How a hairpin of two helices meets a greasy helical groove

The chemical problem here is a long, mostly greasy surface. The target offers leucines, isoleucines and valines along several helices, with charged and polar residues scattered among them and around the rim. A binder has to cover the greasy part with side chains of the right size, and still give the charged and polar groups suitable partners.

The target is a DUF4404 domain-containing protein from Fastidiosibacteraceae, and the sequence shown may be one domain of it. Everything below, structures and outcomes alike, is computed; nothing has been measured.

Target sequence: MPQDTIAKIKEILKTSDKLNFDDTEHLSELLDQLQIELKSLPESEKAQALEIANLTKQKVEMSKLQDPKEADFSDLEQAIIEYEVSHPRLTHTVRSICNLLSSIGI
Starting design: SEEEIKELRRLFKILIKEIYEVQVELLEAQIEVAEELEEEGEEGEELLRRIKMRYRRLKRVFERMIREIEEELAEEQ

Computed backbone of the complex, before any changes:
Amino acid sequence: MPQDTIAKIKEILKTSDKLNFDDTEHLSELLDQLQIELKSLPESEKAQALEIANLTKQKVEMSKLQDPKEADFSDLEQAIIEYEVSHPRLTHTVRSICNLLSSIGI
Amino acid sequence: SEEEIKELRRLFKILIKEIYEVQVELLEAQIEVAEELEEEGEEGEELLRRIKMRYRRLKRVFERMIREIEEELAEEQ
């Protein structure tokens, strides 16, 4: 769905005389960046979720061999933090598009 | 033309909504993984519950933003 919507936008940008060339090129570059981020996002999110699941399973299995109070969950906490931080790229690209649209008057 | 600008505005709103819908789908997948780990009775159950609560809260934020865009699109028709 996003890919179809991006294609429609690019067609209008390509034929529009109302927007200057630099703005049209800048929007097209941001849309290309968005397409790249969208194509990679589902697999990246799935891989991170599986990594968290695997780390959780490993820590639980290790705690069965050790005192559970002494089990170290710091790797799992770090992976969760890295997961939460890893989403800003898509947000930044969307924000950049919105800012450019506002400056053009769209 | 003015009609092209109006269509661009509409399409960008649709695009932003579709991006939020992707975010919701990904969060739903993450919540499902956490639920599967809880069903296995792992000792990290409390941590997994906290992760699920964070993801559910974020999902609600994206769902609210989707609803706002849908309302704007409906008003333009």

The starting design is a minibinder of 77 residues: a long helix 1, a short loop and a helix 2. In its model, L8, L11, F12, L15 and I19 of helix 1 lie against greasy target residues such as I9, L34 and L90. From helix 2, L47 and I51 reach the target's I80, and R54 forms a salt bridge with the target's E84. Each trial changes the best design so far, and a variant takes over that role only if it is predicted to bind better.

Q: Trial 1. Would E4V/E7R/E43D make the binder better?

A: Probably not; it looks unchanged, and the best design so far stays. Residues 4 and 7 sit early in helix 1, near the target's I12. V4 touches I12 as lightly as E4 did, and R7 still rests against it. In the loop, E43 lies against the target's V60 and hydrogen-bonds to S63; D43 keeps V60 but loses S63. The shorter acid probably reaches less far, a small loss that the prediction does not register.

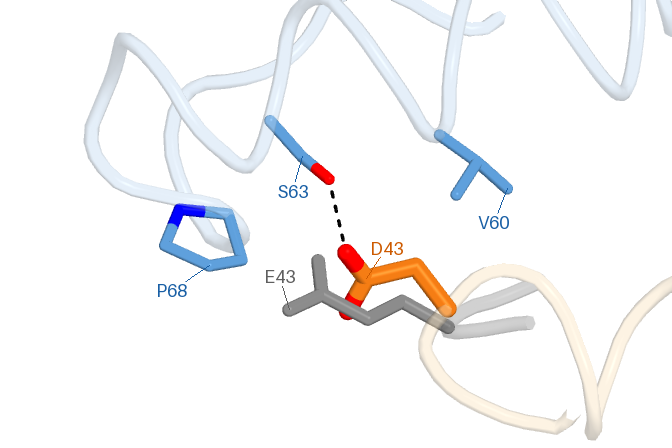
E43D in the binder's loop, near V60, S63 and P68 of the target, with the old side chain gray, the new one orange and the target's residues blue. Here and below, any dashes link polar atoms that lie close in one sampled model; the text goes by what most predictions agree on, which may be fewer bonds.

Q: Trial 2. Predict the direction in which E18L/E42I/R54H shifts affinity for the target.

A: Downward; affinity likely drops, so the substitutions are not kept. E18, in helix 1, lies against the target's M1 and P2 and hydrogen-bonds to T5. L18 keeps the two greasy contacts but cannot make the hydrogen bond. In the loop, I42 gains contact with the target's V60. In helix 2, H54 loses the salt bridge that R54 makes with E84. The lost polar and charged partners probably outweigh one new greasy contact, though the trial cannot say which loss matters most.

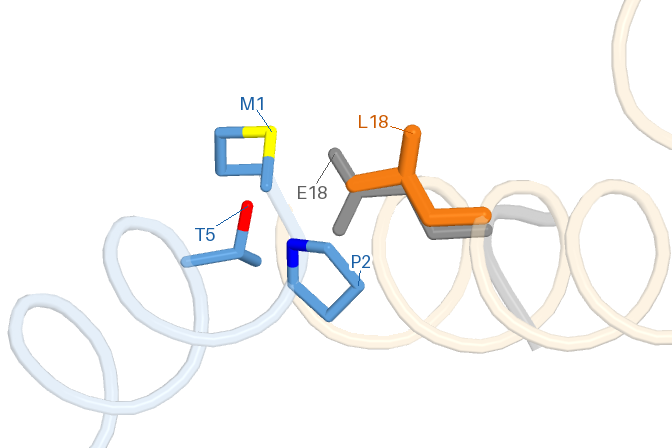
E18L in helix 1, near M1, P2 and T5 of the target.

Q: Trial 3. True or false: the I14T/L15A/L37Y variant would outperform the best design so far in binding the target.

A: False; it is predicted to underperform, and the best design so far stands. All three residues are in helix 1. L15 reaches the target's P2, T5, I6, I9 and L34, whereas A15 keeps only T5. T14 still meets T5, as I14 did, and Y37 keeps A53 while adding K57. The likeliest reason is the small alanine, which leaves greasy surface uncovered where leucine had filled it, but the other two changes cannot be cleared.

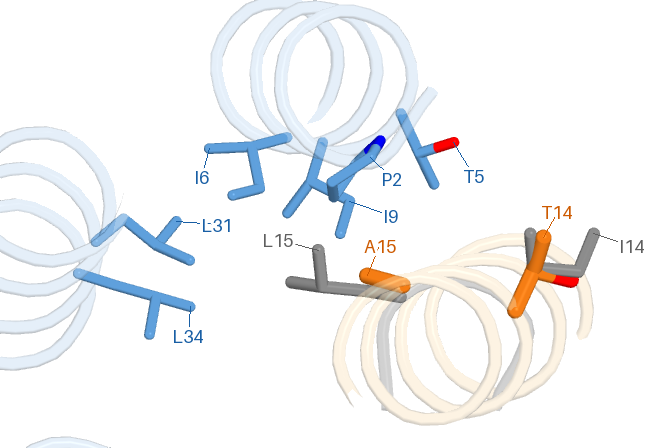
I14T and L15A in helix 1, near P2, T5, I6, I9, L31 and L34 of the target.

Q: Trial 4. How does E18A/L26T/I51N look for binding?

A: Poor; predicted binding deteriorates by a large margin, and nothing is carried forward. In helix 1, A18 keeps the target's P2 but loses M1 and the hydrogen bond to T5. Further along, L26 lies against L41, P42 and E45, and T26 holds only E45. In helix 2, I51 sits against I80, while N51 has just a slight contact there. Smaller or more polar side chains probably suit these greasy neighbors badly, but the three effects come as one.

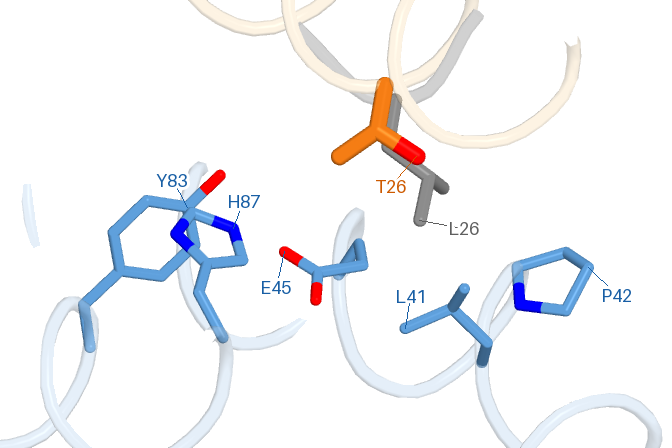
L26T in helix 1, near L41, P42, E45, Y83 and H87 of the target.

Q: Trial 5. Does E18R/E42K/Y55W improve binding, or is it a liability?

A: It's a liability, with a large predicted loss, and the best design so far is unchanged. Before the change, E18 in helix 1 contacts M1 and P2 and hydrogen-bonds to T5, E42 in the loop has no lasting target contact, and Y55 in helix 2 lies against the target's Y83. Afterward the model cannot place the binder reliably, so there are no new contacts to read. Two of the substitutions swap a negative charge for a positive one, which may contribute, but the contacts cannot settle it.

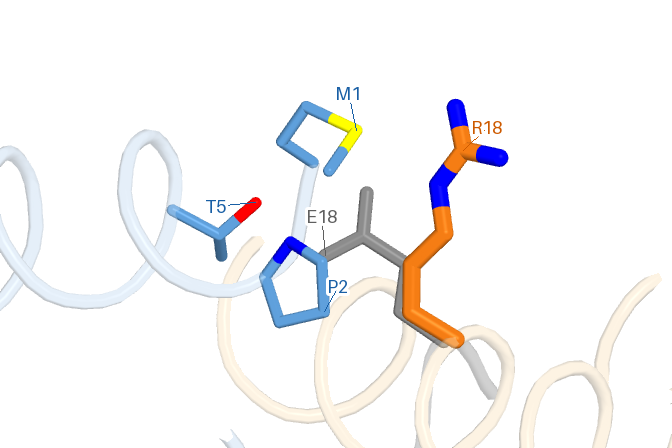
E18R in helix 1, near M1, P2 and T5 of the target.

Q: Trial 6. Would V22I/Q30R/G41Y make the binder better?

A: Probably, yes; this variant becomes the best design so far. In helix 1, V22 only grazes the target's P2 and L41, while I22 settles against P2. Q30 had hydrogen bonds to Y83 and to the backbone of E45; R30 gives these up for one to Q48. In the loop, G41 has no side chain to offer, and Y41 lies against K57 and V60. Larger side chains at 22 and 41 probably cover more of the target, but the share owed to R30 is unclear.

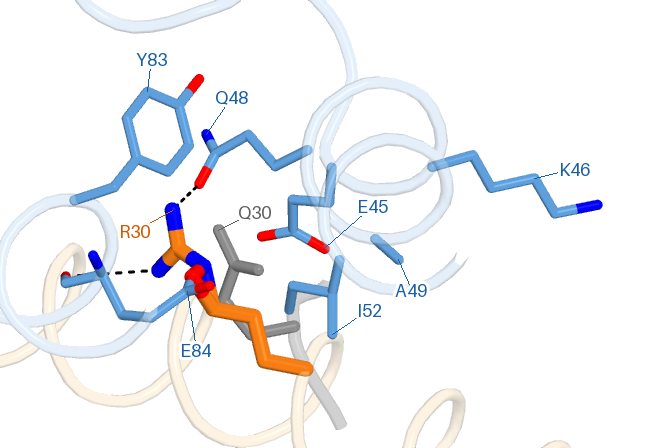
Q30R in helix 1, near E45, K46, Q48, A49, I52, Y83 and E84 of the target.

Q: Trial 7. Predict the direction in which R9Y/Y20A shifts affinity for the target.

A: Downward; affinity likely drops a long way, and the design from trial 6 stays the best so far. Both residues are in helix 1. R9 lies against the target's I106, and so does Y9. Residue 20 has no lasting target contact as either tyrosine or alanine. The contacts therefore don't explain the size of the fall. The change does remove a positive charge at 9, but whether that matters is left open.

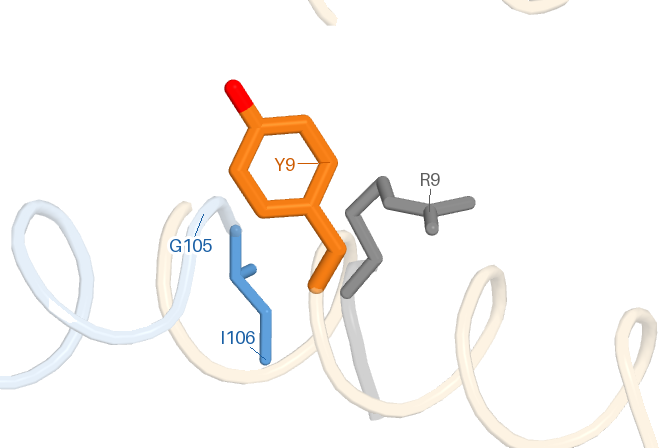
R9Y in helix 1, near G105 and I106 of the target.

Q: Trial 8. True or false: the Q23Y/L26S/G44Y variant would outperform the best design so far in binding the target.

A: False; it is predicted to do far worse, so it is set aside. In helix 1, Y23 meets the target's L41, H87 and L90, where Q23 had only light touches. S26 loses L41 but hydrogen-bonds to E45. In the loop, Y44 lies against V60 and F73 and hydrogen-bonds to S63. Most of these changes are gains, so the contacts explain the result poorly. One possible cost is the small, polar serine in place of a leucine that faced L41.

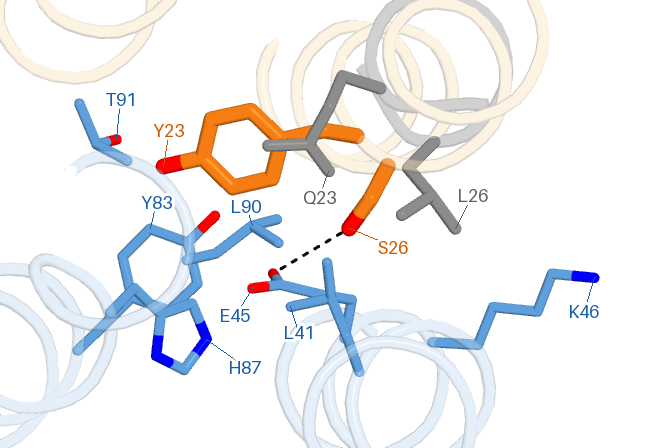
Q23Y and L26S in helix 1, near L41, E45, K46, Y83, H87, L90 and T91 of the target.

Q: Trial 9. How does L8V/E18D/L48E look for binding?

A: Poor; predicted binding deteriorates greatly, and the best design so far holds its place. In helix 1, L8 lies against the target's I9, I12 and L13; V8 keeps I12 and adds I106 but loses the other two. D18 loses the hydrogen bond to T5 and only brushes M1 and P2. In helix 2, L48 rests on T56, which E48 hardly meets. Shorter side chains at 8 and 18 probably reach less of the target, and the three changes cannot be separated.

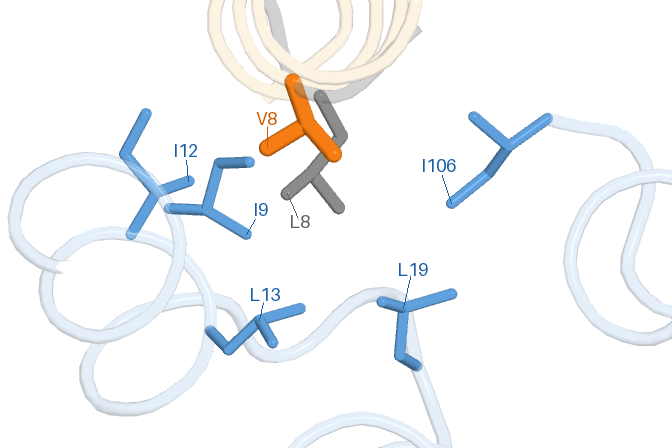
L8V in helix 1, near I9, I12, L13, L19 and I106 of the target.

Q: Trial 10. Does L11Y/I22F/I51V improve binding, or is it a liability?

A: It's a liability, and a large one by prediction; none of it is kept. In helix 1, Y11 keeps the target's K8 and I9 and gains I12, but loses T5. F22 turns from P2 to L38 and L41. In helix 2, V51 still meets I80. Contacts are exchanged more than lost, so they give no full account. Perhaps the bulkier rings at 11 and 22 fit less well beside their neighbors.

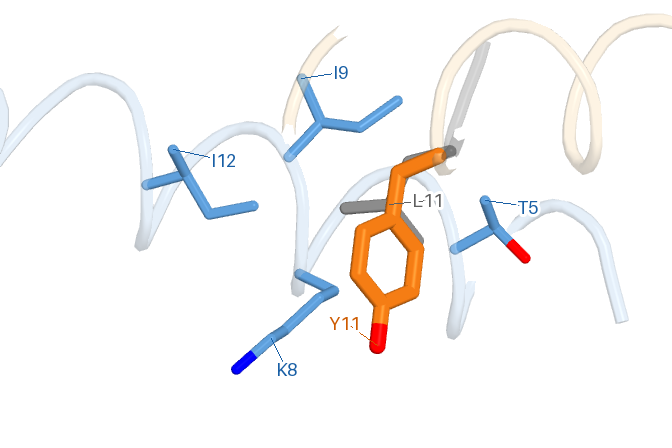
L11Y in helix 1, near T5, K8, I9 and I12 of the target.

Q: Trial 11. Would E2D/I16F/A34V make the binder better?

A: Probably, yes; this variant is the new best design so far. All three residues are in helix 1. D2 forms a salt bridge with the target's K18, which E2 only grazed. I16 meets C98 alone, while F16 lies against V94, I97, C98 and L101. Residue 34 has no lasting target contact before or after. The larger aromatic ring probably covers more of this greasy patch, though the salt bridge may share the credit.

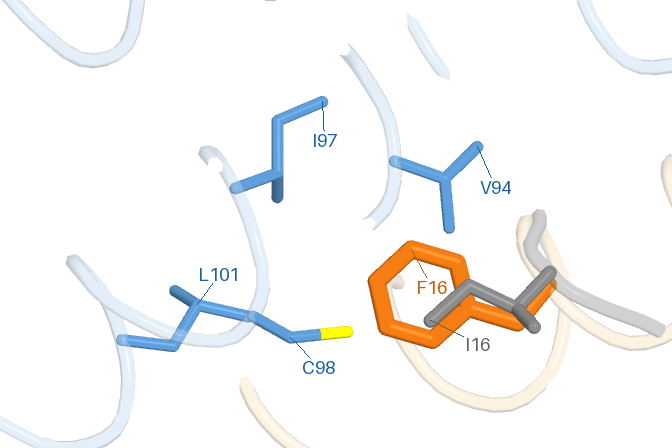
I16F in helix 1, near V94, I97, C98 and L101 of the target.

Q: Trial 12. Predict the direction in which L8I/L15A/Y55F shifts affinity for the target.

A: Downward; affinity likely drops, and the design from trial 11 remains the best so far. In helix 1, I8 keeps the target's I12 and gains I106 but loses I9 and L13. A15 again keeps only T5, giving up P2, I6, I9 and L34. In helix 2, F55 lies against Y83 and E84 just as Y55 did. The small alanine probably leaves greasy surface open, as in trial 3, though the change at 8 may also count.

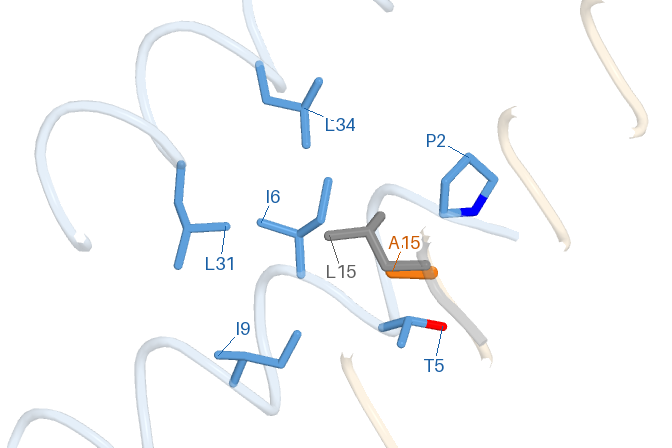
L15A in helix 1, near P2, T5, I6, I9, L31 and L34 of the target.

Q: Trial 13. True or false: the E4Q/G44A variant would outperform the best design so far in binding the target.

A: True; it is predicted to outperform it, and it takes over as the best design so far. In helix 1, Q4 lies against the target's I12, just as E4 did. In the loop, A44 adds light touches to T56 and V60. Elsewhere, R30 gains contact with E45 and I52, while R30 and Y55 both move off Y83. These shifts are modest and mixed, so the contacts don't clearly explain the gain or divide it between the two substitutions.

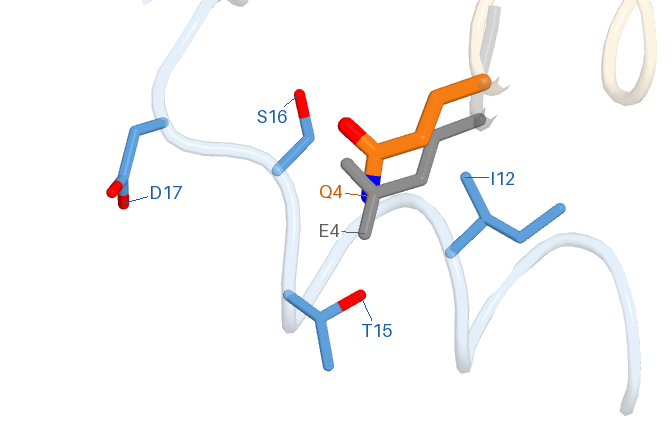
E4Q in helix 1, near I12, T15, S16 and D17 of the target.

Q: Trial 14. How does R9S/A44E look for binding?

A: Poor; predicted binding deteriorates, and the design from trial 13 stays in place. In helix 1, R9 hydrogen-bonds to the backbone of the target's G105 and lies against I106. S9 loses the hydrogen bond and only skims I106. In the loop, E44 gains a salt bridge with K59. That new charge pair does not rescue the variant, probably because the short serine gives up what the long arginine reached.

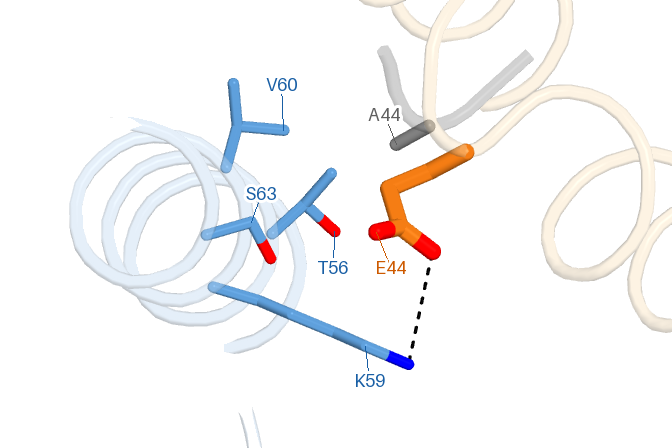
A44E in the binder's loop, near T56, K59, V60 and S63 of the target.

Q: Trial 15. Does R9L/E18L/L37F improve binding, or is it a liability?

A: It's a liability, with a large predicted loss, so the best design so far is kept. All three residues are in helix 1. R9 hydrogen-bonds to the backbone of the target's G105, E18 hydrogen-bonds to T5 and to the backbone of M1, and L37 lies against I52 and A53. With the substitutions, the model finds no dependable placement, so the new contacts are unknown. Leucine cannot replace the side-chain hydrogen bonds at 9 and 18, which is a plausible part of the cause.

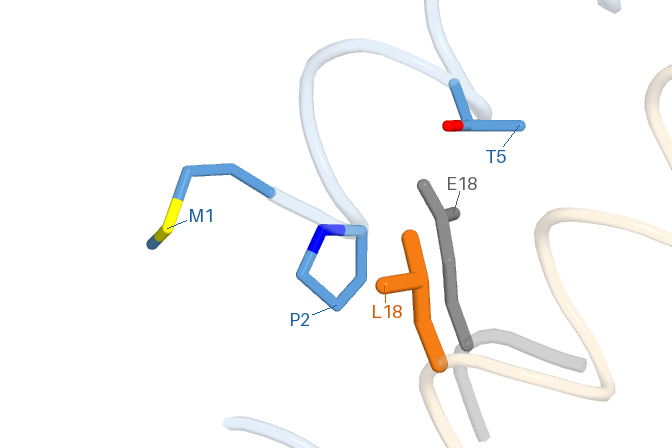
E18L in helix 1, near M1, P2 and T5 of the target.

Q: Trial 16. Would F16W/R30Y/L48Q make the binder better?

A: Probably not; it looks far worse, and nothing changes in the best design so far. In helix 1, W16 keeps the target's V94, I97 and C98 but loses L101. R30 has a salt bridge with E45 and hydrogen bonds to Q48 and the backbone of Y83. Y30 stays in the same area, with hydrogen bonds to the backbone of E45 and A49, but has no charge to pair with E45. In helix 2, Q48 loses a light touch on T56. The missing charge pair is a likely cost, not a proven one.

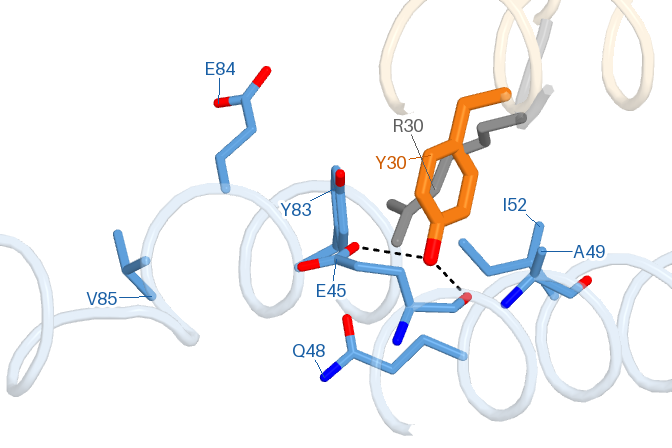
R30Y in helix 1, near E45, Q48, A49, I52, Y83, E84 and V85 of the target.

Q: Trial 17. Predict the direction in which R30P/I51A/Y55I shifts affinity for the target.

A: Downward; affinity likely drops, and the substitutions are dropped. In helix 1, P30 touches the target's A49 and Y83 but loses the salt bridge with E45 and the hydrogen bonds. In helix 2, A51 still meets I80, and I55 trades E84 for Y83. Proline has neither the charge nor the reach of arginine and tends to disturb helices, so it is a likely contributor, alongside the smaller side chain at 51.

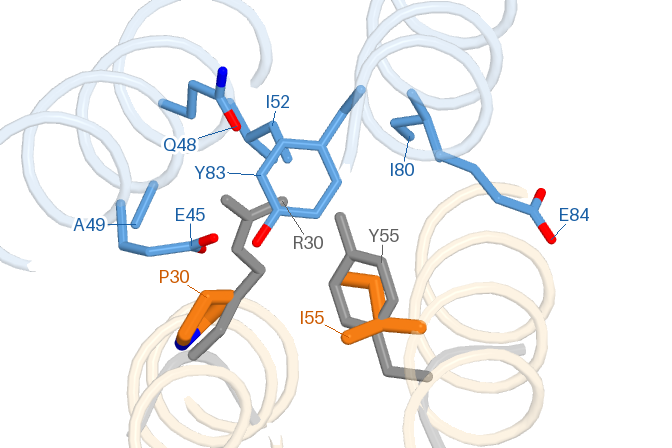
R30P in helix 1 and Y55I in helix 2, near E45, Q48, A49, I52, I80, Y83 and E84 of the target.

The overall best is the design from trial 13, which carries E2D/E4Q/I16F/V22I/Q30R/A34V/G41Y/G44A relative to the start. It is predicted to bind far better than the starting design.

Final design: SDEQIKELRRLFKILFKEIYEIQVELLEARIEVVEELEEEYEEAEELLRRIKMRYRRLKRVFERMIREIEEELAEEQ

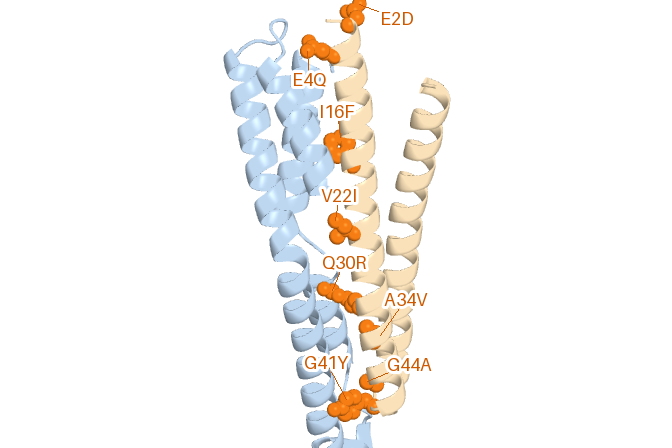
The whole final complex, with the target pale blue, the binder pale orange, and the side chains that differ from the start as orange spheres.

What does this target want from a binder? Every trial combined substitutions, so these lessons are what the predictions favor, not proofs about single residues.

Along helix 1, they favor large greasy side chains facing the target's greasy surface. Leucine at 8, 11, 15 and 26 is the safest choice, since every variant that replaced one of them fared worse. Phenylalanine at 16 came in with a gain, and tryptophan there with a loss. Isoleucine suits 22 better than phenylalanine seems to. In helix 2, keep isoleucine at 51, facing the target's I80; asparagine, valine and alanine all arrived in weaker variants.

The polar positions deserve equal care. Keep glutamate at 18, near the target's M1, P2 and T5: alanine, arginine, aspartate and leucine all appeared in losing company. Keep arginine at 9, near G105 and I106, and at 30, where it can pair with E45. Arginine at 54 can pair with E84, and its one replacement, histidine, came with a loss.

In the loop, tyrosine at 41 and alanine at 44 belong to the improved designs, while tyrosine or glutamate at 44 did not help despite new contacts. Avoid shrinking the greasy side chains, trading away charged partners, or counting added contacts as proof of better binding.